The target is a DUF922 domain-containing protein from Hymenobacter arizonensis.

Target sequence: MPCPILNHSVVGRSTWVAALLWLLMSHAGYAQLRRTSPANPAVICWQEGLKLRWSDFQAPQNLLPDAGVGAHTGTSIDVRGEVDALGRPAYVVACYFSKKESWVRDSSAEGNHILLAHEQVHFDLAELFARKIRQRIAQCRRRGDEVWGPELQAEIEGLLREWSGVNAVFDQEAAVEQRLAAFDEEIRAFTPTLQRWQSRVRRELTALGLYGSSDSTCGQKS

Starting binder sequence: MRRLSEAARELLRRFFPPNFFSFLSRFFSSIRVKESDDDDERSLEITFRFGDPRFTIRLRAPNPER

A model of the two together, with the target as the first chain:
């Protein structure tokens, strides 16, 4: 009697996993994340799962500020106003990374994966605040407010001030961790402050997932 | 800071309260303005810097005959 080594659970899982991976890879090949906007190749739209790379940081070296800063991420929240089919103003909020405004002092230095992750948090914070702005615009429309009025303007101003402040607090806490990492190898290896910020921003982005954008052009015109 | 053209001010009035540009300009450290008037559309791009982050407003409207 032949040995029943053809366990249907093992063979079945491997066969279906291979077929599923083939299907996912086929769709992923056509739906792969775009690293640049087709309308403006100097920008990268914020996209779920898209990570910045040091090759994206392209600001001219002679414009770098004080040597105490290892990198800078040039992020933008961009409010585009256009007239809709009924002649009414409509607003689209984009979040993107600007390659020519972003720099790294030495991309090959030790620990640069931590620095890159730090800059990714700045980009993710920009998207978080873009989502908050999209939420306030949507709330305004649901109230029947068809025009960007003083109340929405005051809310957006508050969000812009908060965005600047949150970036500053993150940098301050990261600087403390960097100093502690100089004499604590576990802090240097695991970066608990960076991980707390990554977890916080991911959680807050998920909470506002309804206000994400699927526009790969970042609102840029072709 | 230079004054905006009348076309740019008209575009701002279509989208924002009358004091919007003046209000925002008091809060940001630098302001960059670009204007364009193509055959098919008018556009205005205003970039505000608040420290490192940037906030940009880009307005477009069709109908150069208006």
């Amino acid at each position: 009697m032949p040995c029943p080594i053809l366990n249907h659970s093992v063979v079945g899982r491997s066969t279906w996993v291979a077929a599923l991976l083939w299907l996912l890879m086929s769709h992923a090949g056509y739906a792969q994340l775009r690293r640049t906007s087709p309308a403006n190749p100097a920008v990268i739209c914020w996209q779920e799962g898209l990570k910045l790379r040091w090759s994206d940081f392209q600001a001219p070296q002679n414009l770098l500020p004080d040597a105490g800063v290892g990198a800078h991420t040039g992020t933008s929240i961009d409010v585009r106003g256009e007239v809709d089919a009924l002649g009414r103003p409509a607003y689209v909020v984009a979040c993107y990374f600007s390659k020519k405004e972003s720099w790294v002092r030495d991309s090959s230095a030790e620990g640069n994966h931590i620095l890159l992750a730090h800059e990714q948090v700045h980009f993710d914070l920009a998207e978080l605040f873009a989502r908050k702005i999209r939420q306030r615009i949507a709330q305004c429309r649901r109230r029947g407010d068809e025009v960007w009025g003083p109340e929405l303007q005051a809310e957006i101003e508050g969000l812009l001030r908060e965005w600047s402040g949150v970036n500053a607090v993150f940098d301050q806490e990261a600087a403390v961790e960097q100093r502690l990492a100089a004499f604590d190898e576990e802090i240097r290896a695991f970066t608990p402050t960076l991980q707390r910020w990554q977890s916080r921003v991911r959680r807050e982005l998920t909470a506002l997932g309804l206000y994400g954008s699927s526009d790969s052009t970042c609102g840029q015109k072709s | 800071m230079r004054r905006l053209s009348e076309a740019a001010r008209e575009l701002l009035r279509r989208f924002f309260p009358p004091n919007f540009f003046s209000f925002l300009s008091r809060f940001f450290s630098s302001i960059r303005v670009k204007e364009s008037d193509d055959d098919d559309e008018r556009s205005l791009e205003i970039t505000f810097r608040f420290g490192d982050p940037r906030f940009t407003i880009r307005l477009r409207a069709p109908n150069p005959e208006r």

All structures here are computed, and each effect on binding is inferred from the modelled complex rather than measured.

The first variant, Asp40Glu, alters a binder loop residue that has no persistent contact with the target. Predicted binding is unchanged, and the starting design remains the reference. Glu40 is equally uninvolved, so its extra length probably has nothing to reach.

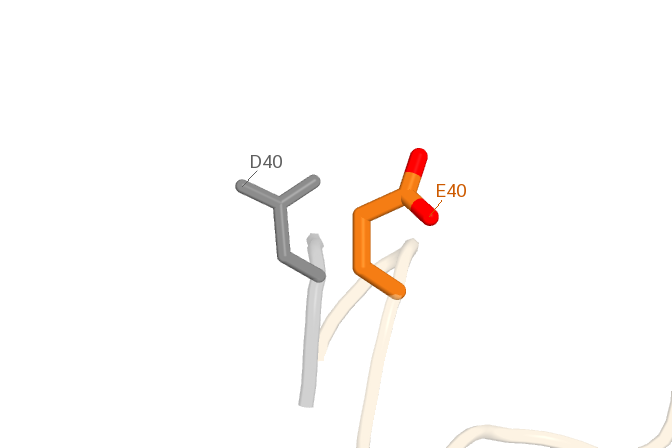
Asp40Glu, with no target residue near enough to draw; close-ups show old side chains in gray, new ones in orange and target residues in blue. In every panel, a dashed line is a polar contact in that particular model; a bond that most other predictions lack is treated as absent in the text.

Phe23Arg/Phe27Leu replaces two rings on the binder's second helix, which lie against target Glu157 and Arg161, respectively. The pair is predicted to stabilize the complex greatly and becomes the reference. Arg23 forms a salt bridge with Glu157, Leu27 touches both target residues, and binder Ile57 now meets target Val79. A charged partner plausibly suits the glutamate better than a ring does, although the two mutations share the credit.

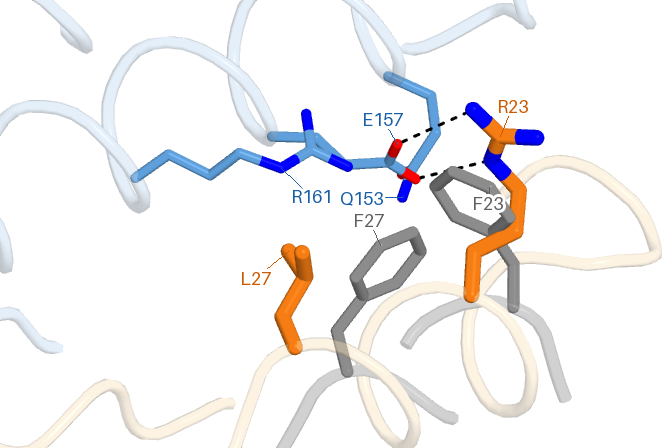
Phe23Arg/Phe27Leu with target Gln153, Glu157 and Arg161.

Pro53Gln changes the start of the binder's third strand, where the proline rests on target Trp163. The calculation favors it, and it is carried forward. Gln53 keeps that contact and reaches target Asn167, while binder Asp52 gains a backbone hydrogen bond to target Thr75 and binder Arg49 a salt bridge to target Glu101. Removing proline's constraint may let the strands pair further.

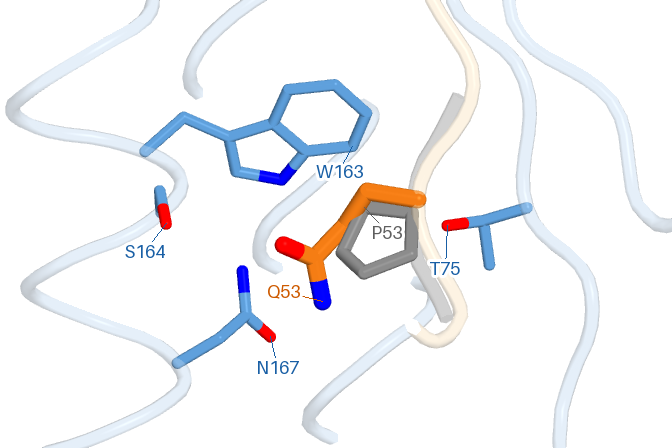
Pro53Gln with target Thr75, Trp163, Ser164 and Asn167.

Phe20Asn exchanges a second-helix ring that leans on target Gln153. This is expected to hurt, so the reference stands. Asn20 only grazes Gln153; binder Phe16 also loses target Tyr91, and binder Pro17 loses target Trp148 and Gly149. Despite small gains elsewhere, the ring seems needed to brace the neighboring loop.

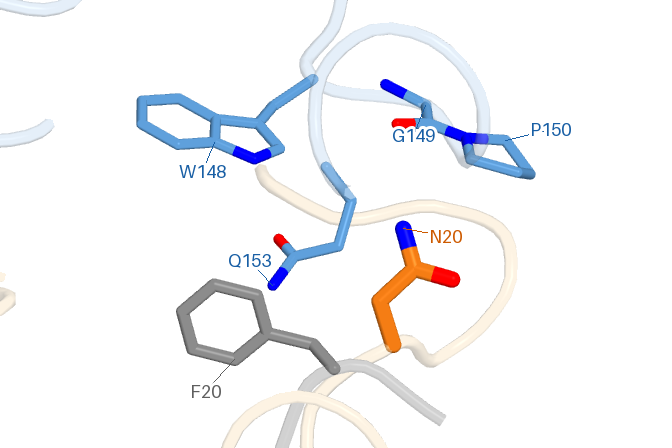
Phe20Asn with target Trp148, Gly149, Pro150 and Gln153.

In Arg14Leu/Thr56Tyr, the original arginine touches target Val83, while the threonine contacts target Asp78 and pairs through its backbone with Ile77 and Val79. The predicted effect is neutral, and neither mutation is kept. Leu14 still meets Val83, and Tyr56 preserves the pairing while spreading onto target Ser76 and Tyr96. Extra contact evidently need not bring a benefit.

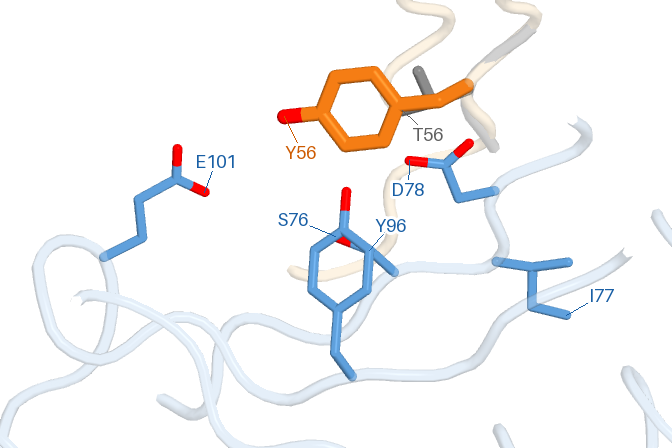
Thr56Tyr with target Ser76, Ile77, Asp78, Tyr96 and Glu101.

Pro17Phe/Gln53His alters a loop proline nestled against target Trp148, Gly149, Pro150 and Gln153, along with the glutamine beside target Trp163 and Asn167. Predicted binding is reduced, and the variant is dropped. Phe17 stays on the same patch, now hydrogen bonding to the Trp148 backbone, and His53 adds a hydrogen bond to target Thr75. These contacts do not explain the loss; the proline may help by stiffening the loop.

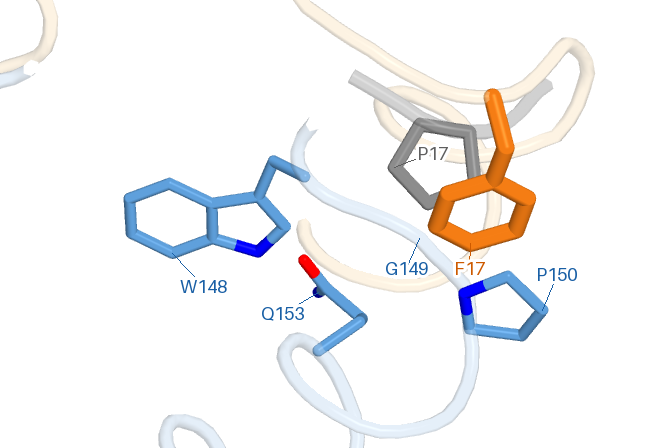
Pro17Phe with target Trp148, Gly149, Pro150 and Gln153.

Phe55Leu shrinks a third-strand side chain seated among target Ile77, Val79 and Leu160. The calculation is essentially indifferent, and Phe55 stays. Leucine gives up Val79 but holds the other two, while binder Leu27 picks up Leu160. This hydrophobic patch apparently does not require an aromatic ring.

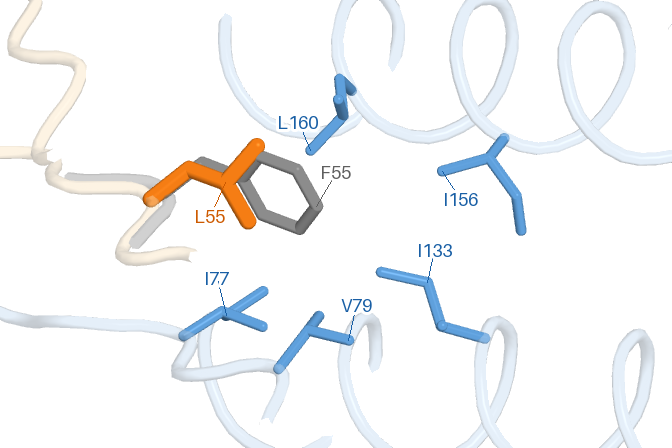
Phe55Leu with target Ile77, Val79, Ile133, Ile156 and Leu160.

Next is Arg23Pro/Phe50Leu/Arg58Phe/Leu59Tyr. In the reference, Arg23 and Arg58 form salt bridges with target Glu157 and Asp78, Phe50 lies on target Trp163 and Ser164, and Leu59 contacts target Gly81. The combination is predicted to destabilize the complex severely and is discarded. Both bridges vanish, Leu50 scarcely reaches Ser164, and although Tyr59 still meets Gly81, binder Arg60 loses its backbone bond there. A proline may also distort the helix, but no single cause can be isolated.

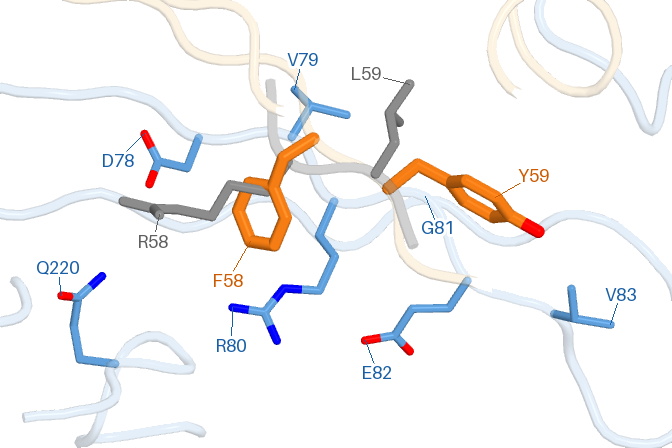
Arg58Phe/Leu59Tyr with the target segment from Asp78 to Val83 and Gln220.

Arg23Asn alone replaces the binder's salt-bridge partner for target Glu157. Predicted binding is about the same, and the reference keeps its arginine. Asn23 hydrogen bonds to the glutamate, suggesting that a polar donor suffices without a positive charge.

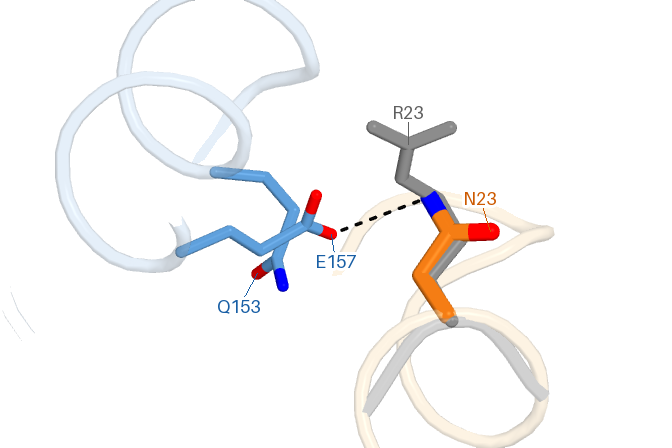
Arg23Asn with target Gln153 and Glu157.

Phe15Gln/Phe16Val/Phe20Asn/Arg54Val changes both ends of the interface. Phe15 covers target Gly81, Glu82, Val83, Pro89 and Tyr91; Phe16 touches target Tyr91 and Trp148; and Phe20 meets target Gln153. Arg54 pairs with the target strand and bridges to its Glu101. The calculation strongly disfavors this variant, which goes no further. The binder cannot be placed reliably, so new contacts cannot be read. Stripping the aromatic cluster is a likely cause, since Phe20Asn was already unfavorable alone.

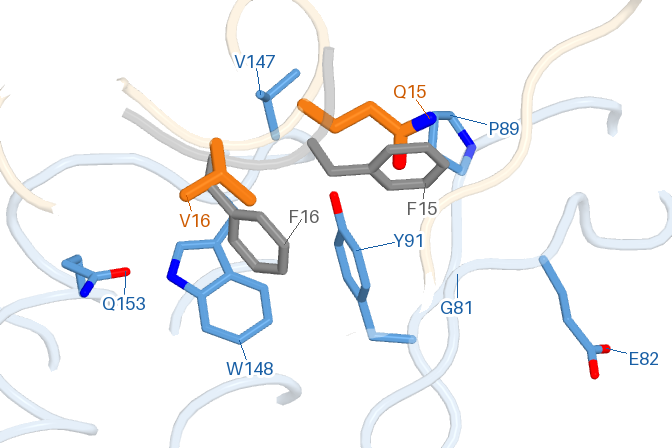
Phe15Gln/Phe16Val with target Gly81, Glu82, Pro89, Tyr91, Val147, Trp148 and Gln153.

Arg23Phe/Arg54Met/Arg58Lys/Arg60Ala substitutes arginines that bridge to target Glu157, Glu101 and Asp78, respectively, and one lying against target Glu82 and Lys221. The predicted effect is negative, leaving the reference in place. Backbone pairing survives, though Ala60 makes no other contact. Lys58 retains the Asp78 bridge but sits near the like charge of target Arg80. Phe23 and Met54 touch their glutamates without offering a polar partner, which may account for the decline.

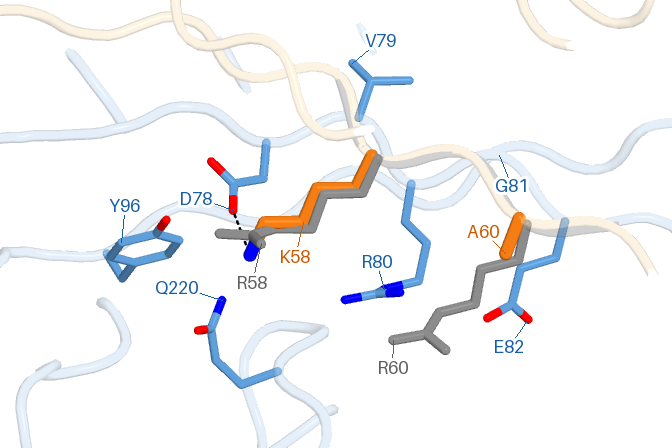
Arg58Lys/Arg60Ala with the target segment from Asp78 to Glu82, Tyr96 and Gln220.

Arg14Phe/Arg23Phe puts rings in place of the arginines contacting target Val83 and Glu157. It is predicted to destabilize the complex and is not adopted. Phe14 extends to target Arg88 and Pro89, and Phe23 to target Arg161, but the Glu157 bridge is gone. This again fits a preference for polarity at binder position 23, though Phe14 could contribute.

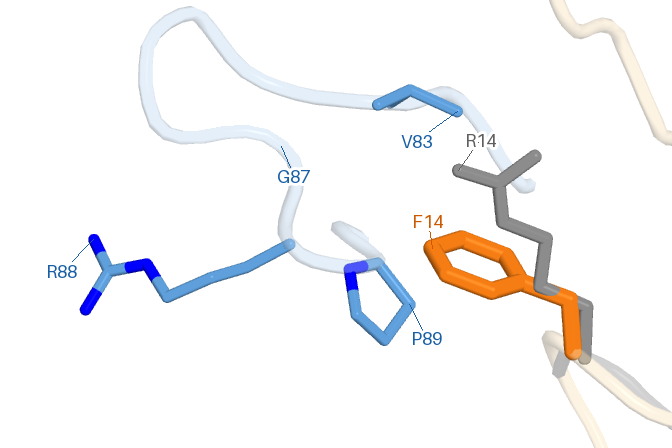
Arg14Phe with target Val83, Gly87, Arg88 and Pro89.

Leu27Phe/Arg54Tyr alters the leucine against target Glu157 and Arg161 and the arginine bridging to target Glu101. Predicted binding hardly moves, so the reference is retained. Phe27 only brushes Arg161. Tyr54 keeps the backbone pairing, lies along target Gly74 to Ser76 and hydrogen bonds to Glu101, perhaps compensating as that residue loses its bridges to binder positions 49 and 54. Tolerance of Phe27 hints that position 23 drove the earlier gain.

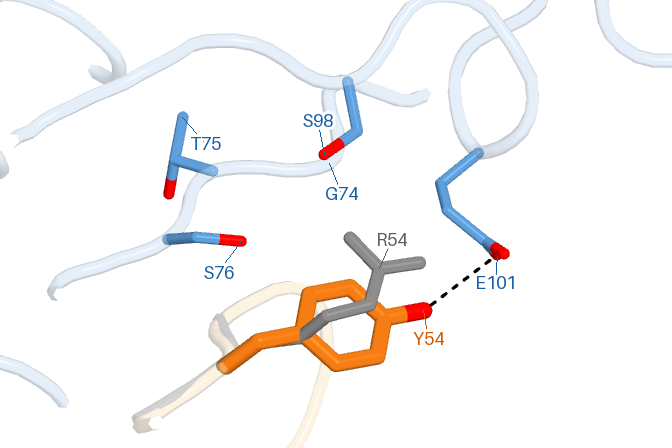
Arg54Tyr with target Gly74, Thr75, Ser76, Ser98 and Glu101.

In Leu24Ile/Phe50Lys/Asp52Gly/Arg60Val, the original Leu24 skims target Gln153, Glu157 and Leu160, and Phe50 rests on target Trp163 and Ser164. Asp52 hydrogen bonds to target His72 and Thr75, while Arg60 touches target Glu82 and the like-charged Lys221. Predicted binding is improved, making this the new reference. Ile24 remains peripheral, Lys50 hydrogen bonds to Ser164, and Gly52 and Val60 keep only their backbone bonds to target Thr75 and Gly81. Relief of charge repulsion and the new polar contact are plausible contributors, but neither is tested separately.

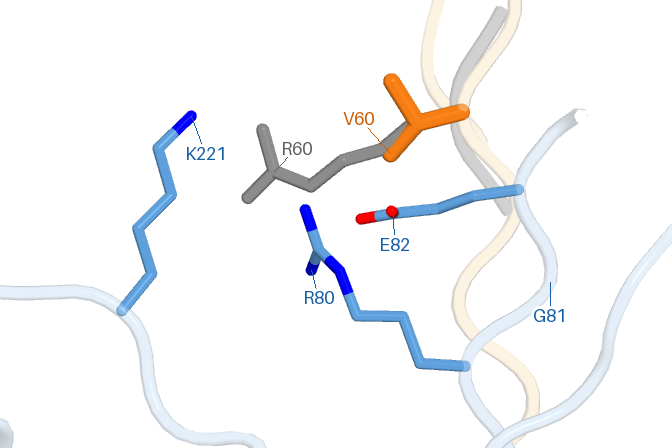
Arg60Val with target Arg80, Gly81, Glu82 and Lys221.

Pro17His/Leu59Asp changes the proline against target Trp148 to Pro150 and Gln153, and a leucine now only just reaching target Gly81. The predicted effect is strongly negative, and the variant is set aside. His17 keeps Pro150 and makes a backbone hydrogen bond to Gln153, but leaves Trp148 and Gly149. Asp59 finds no lasting partner, and binder Phe15 and Phe16 shift, losing target Pro89 and Trp148, respectively. A rearranged loop, a charge replacing a hydrophobic side chain, or both could be responsible.

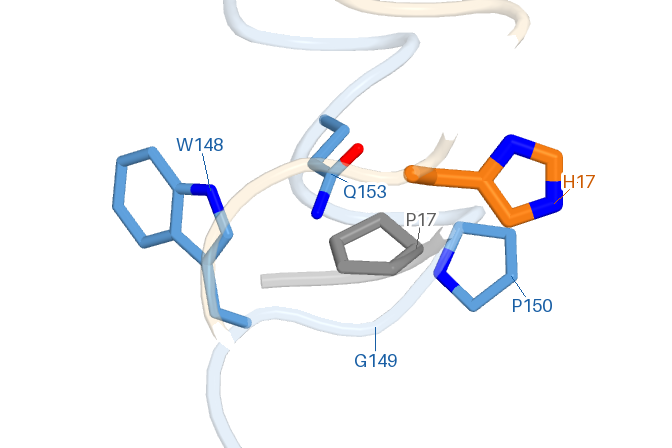
Pro17His with target Trp148, Gly149, Pro150 and Gln153.

The best design carries Phe23Arg/Leu24Ile/Phe27Leu/Phe50Lys/Asp52Gly/Pro53Gln/Arg60Val. Its interface is confidently modelled, and its predicted binding is far better than that of the start.

Final binder sequence: MRRLSEAARELLRRFFPPNFFSRISRLFSSIRVKESDDDDERSLEITFRKGGQRFTIRLVAPNPER

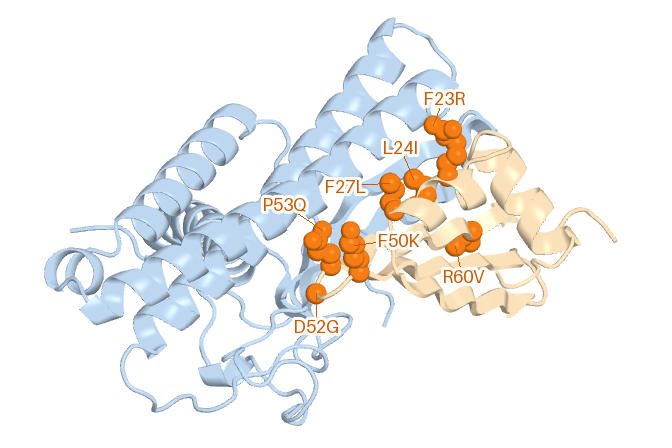
The final complex, with the target in pale blue, the binder in pale orange and side chains that differ from the start as orange spheres.

For this target, the predictions favor a binder whose residues 52 to 60 pair, backbone to backbone, with target Thr75 to Gly81, with glutamine preferred to proline at binder position 53. Hydrophobic side chains at binder positions 55 (phenylalanine or leucine), 57, 27 and 28 cover the target's Ile77, Val79 and Leu160 patch. Binder Phe15, Phe16, Pro17 and Phe20 fit the surface around target Tyr91, Trp148 and Gln153 and are best preserved.

The target's acidic residues appear to want polar partners: arginine or asparagine at binder position 23 for Glu157, arginine or tyrosine at 54 for Glu101, and probably a basic residue at 58 for Asp78. Lys50, Gly52 and Val60 in the binder are favored as part of a set. The calculations argue against a small polar residue at binder position 20 and, from combined mutations only, against replacing Pro17 or Leu59, placing phenylalanine or proline at 23, or removing several salt bridges at once.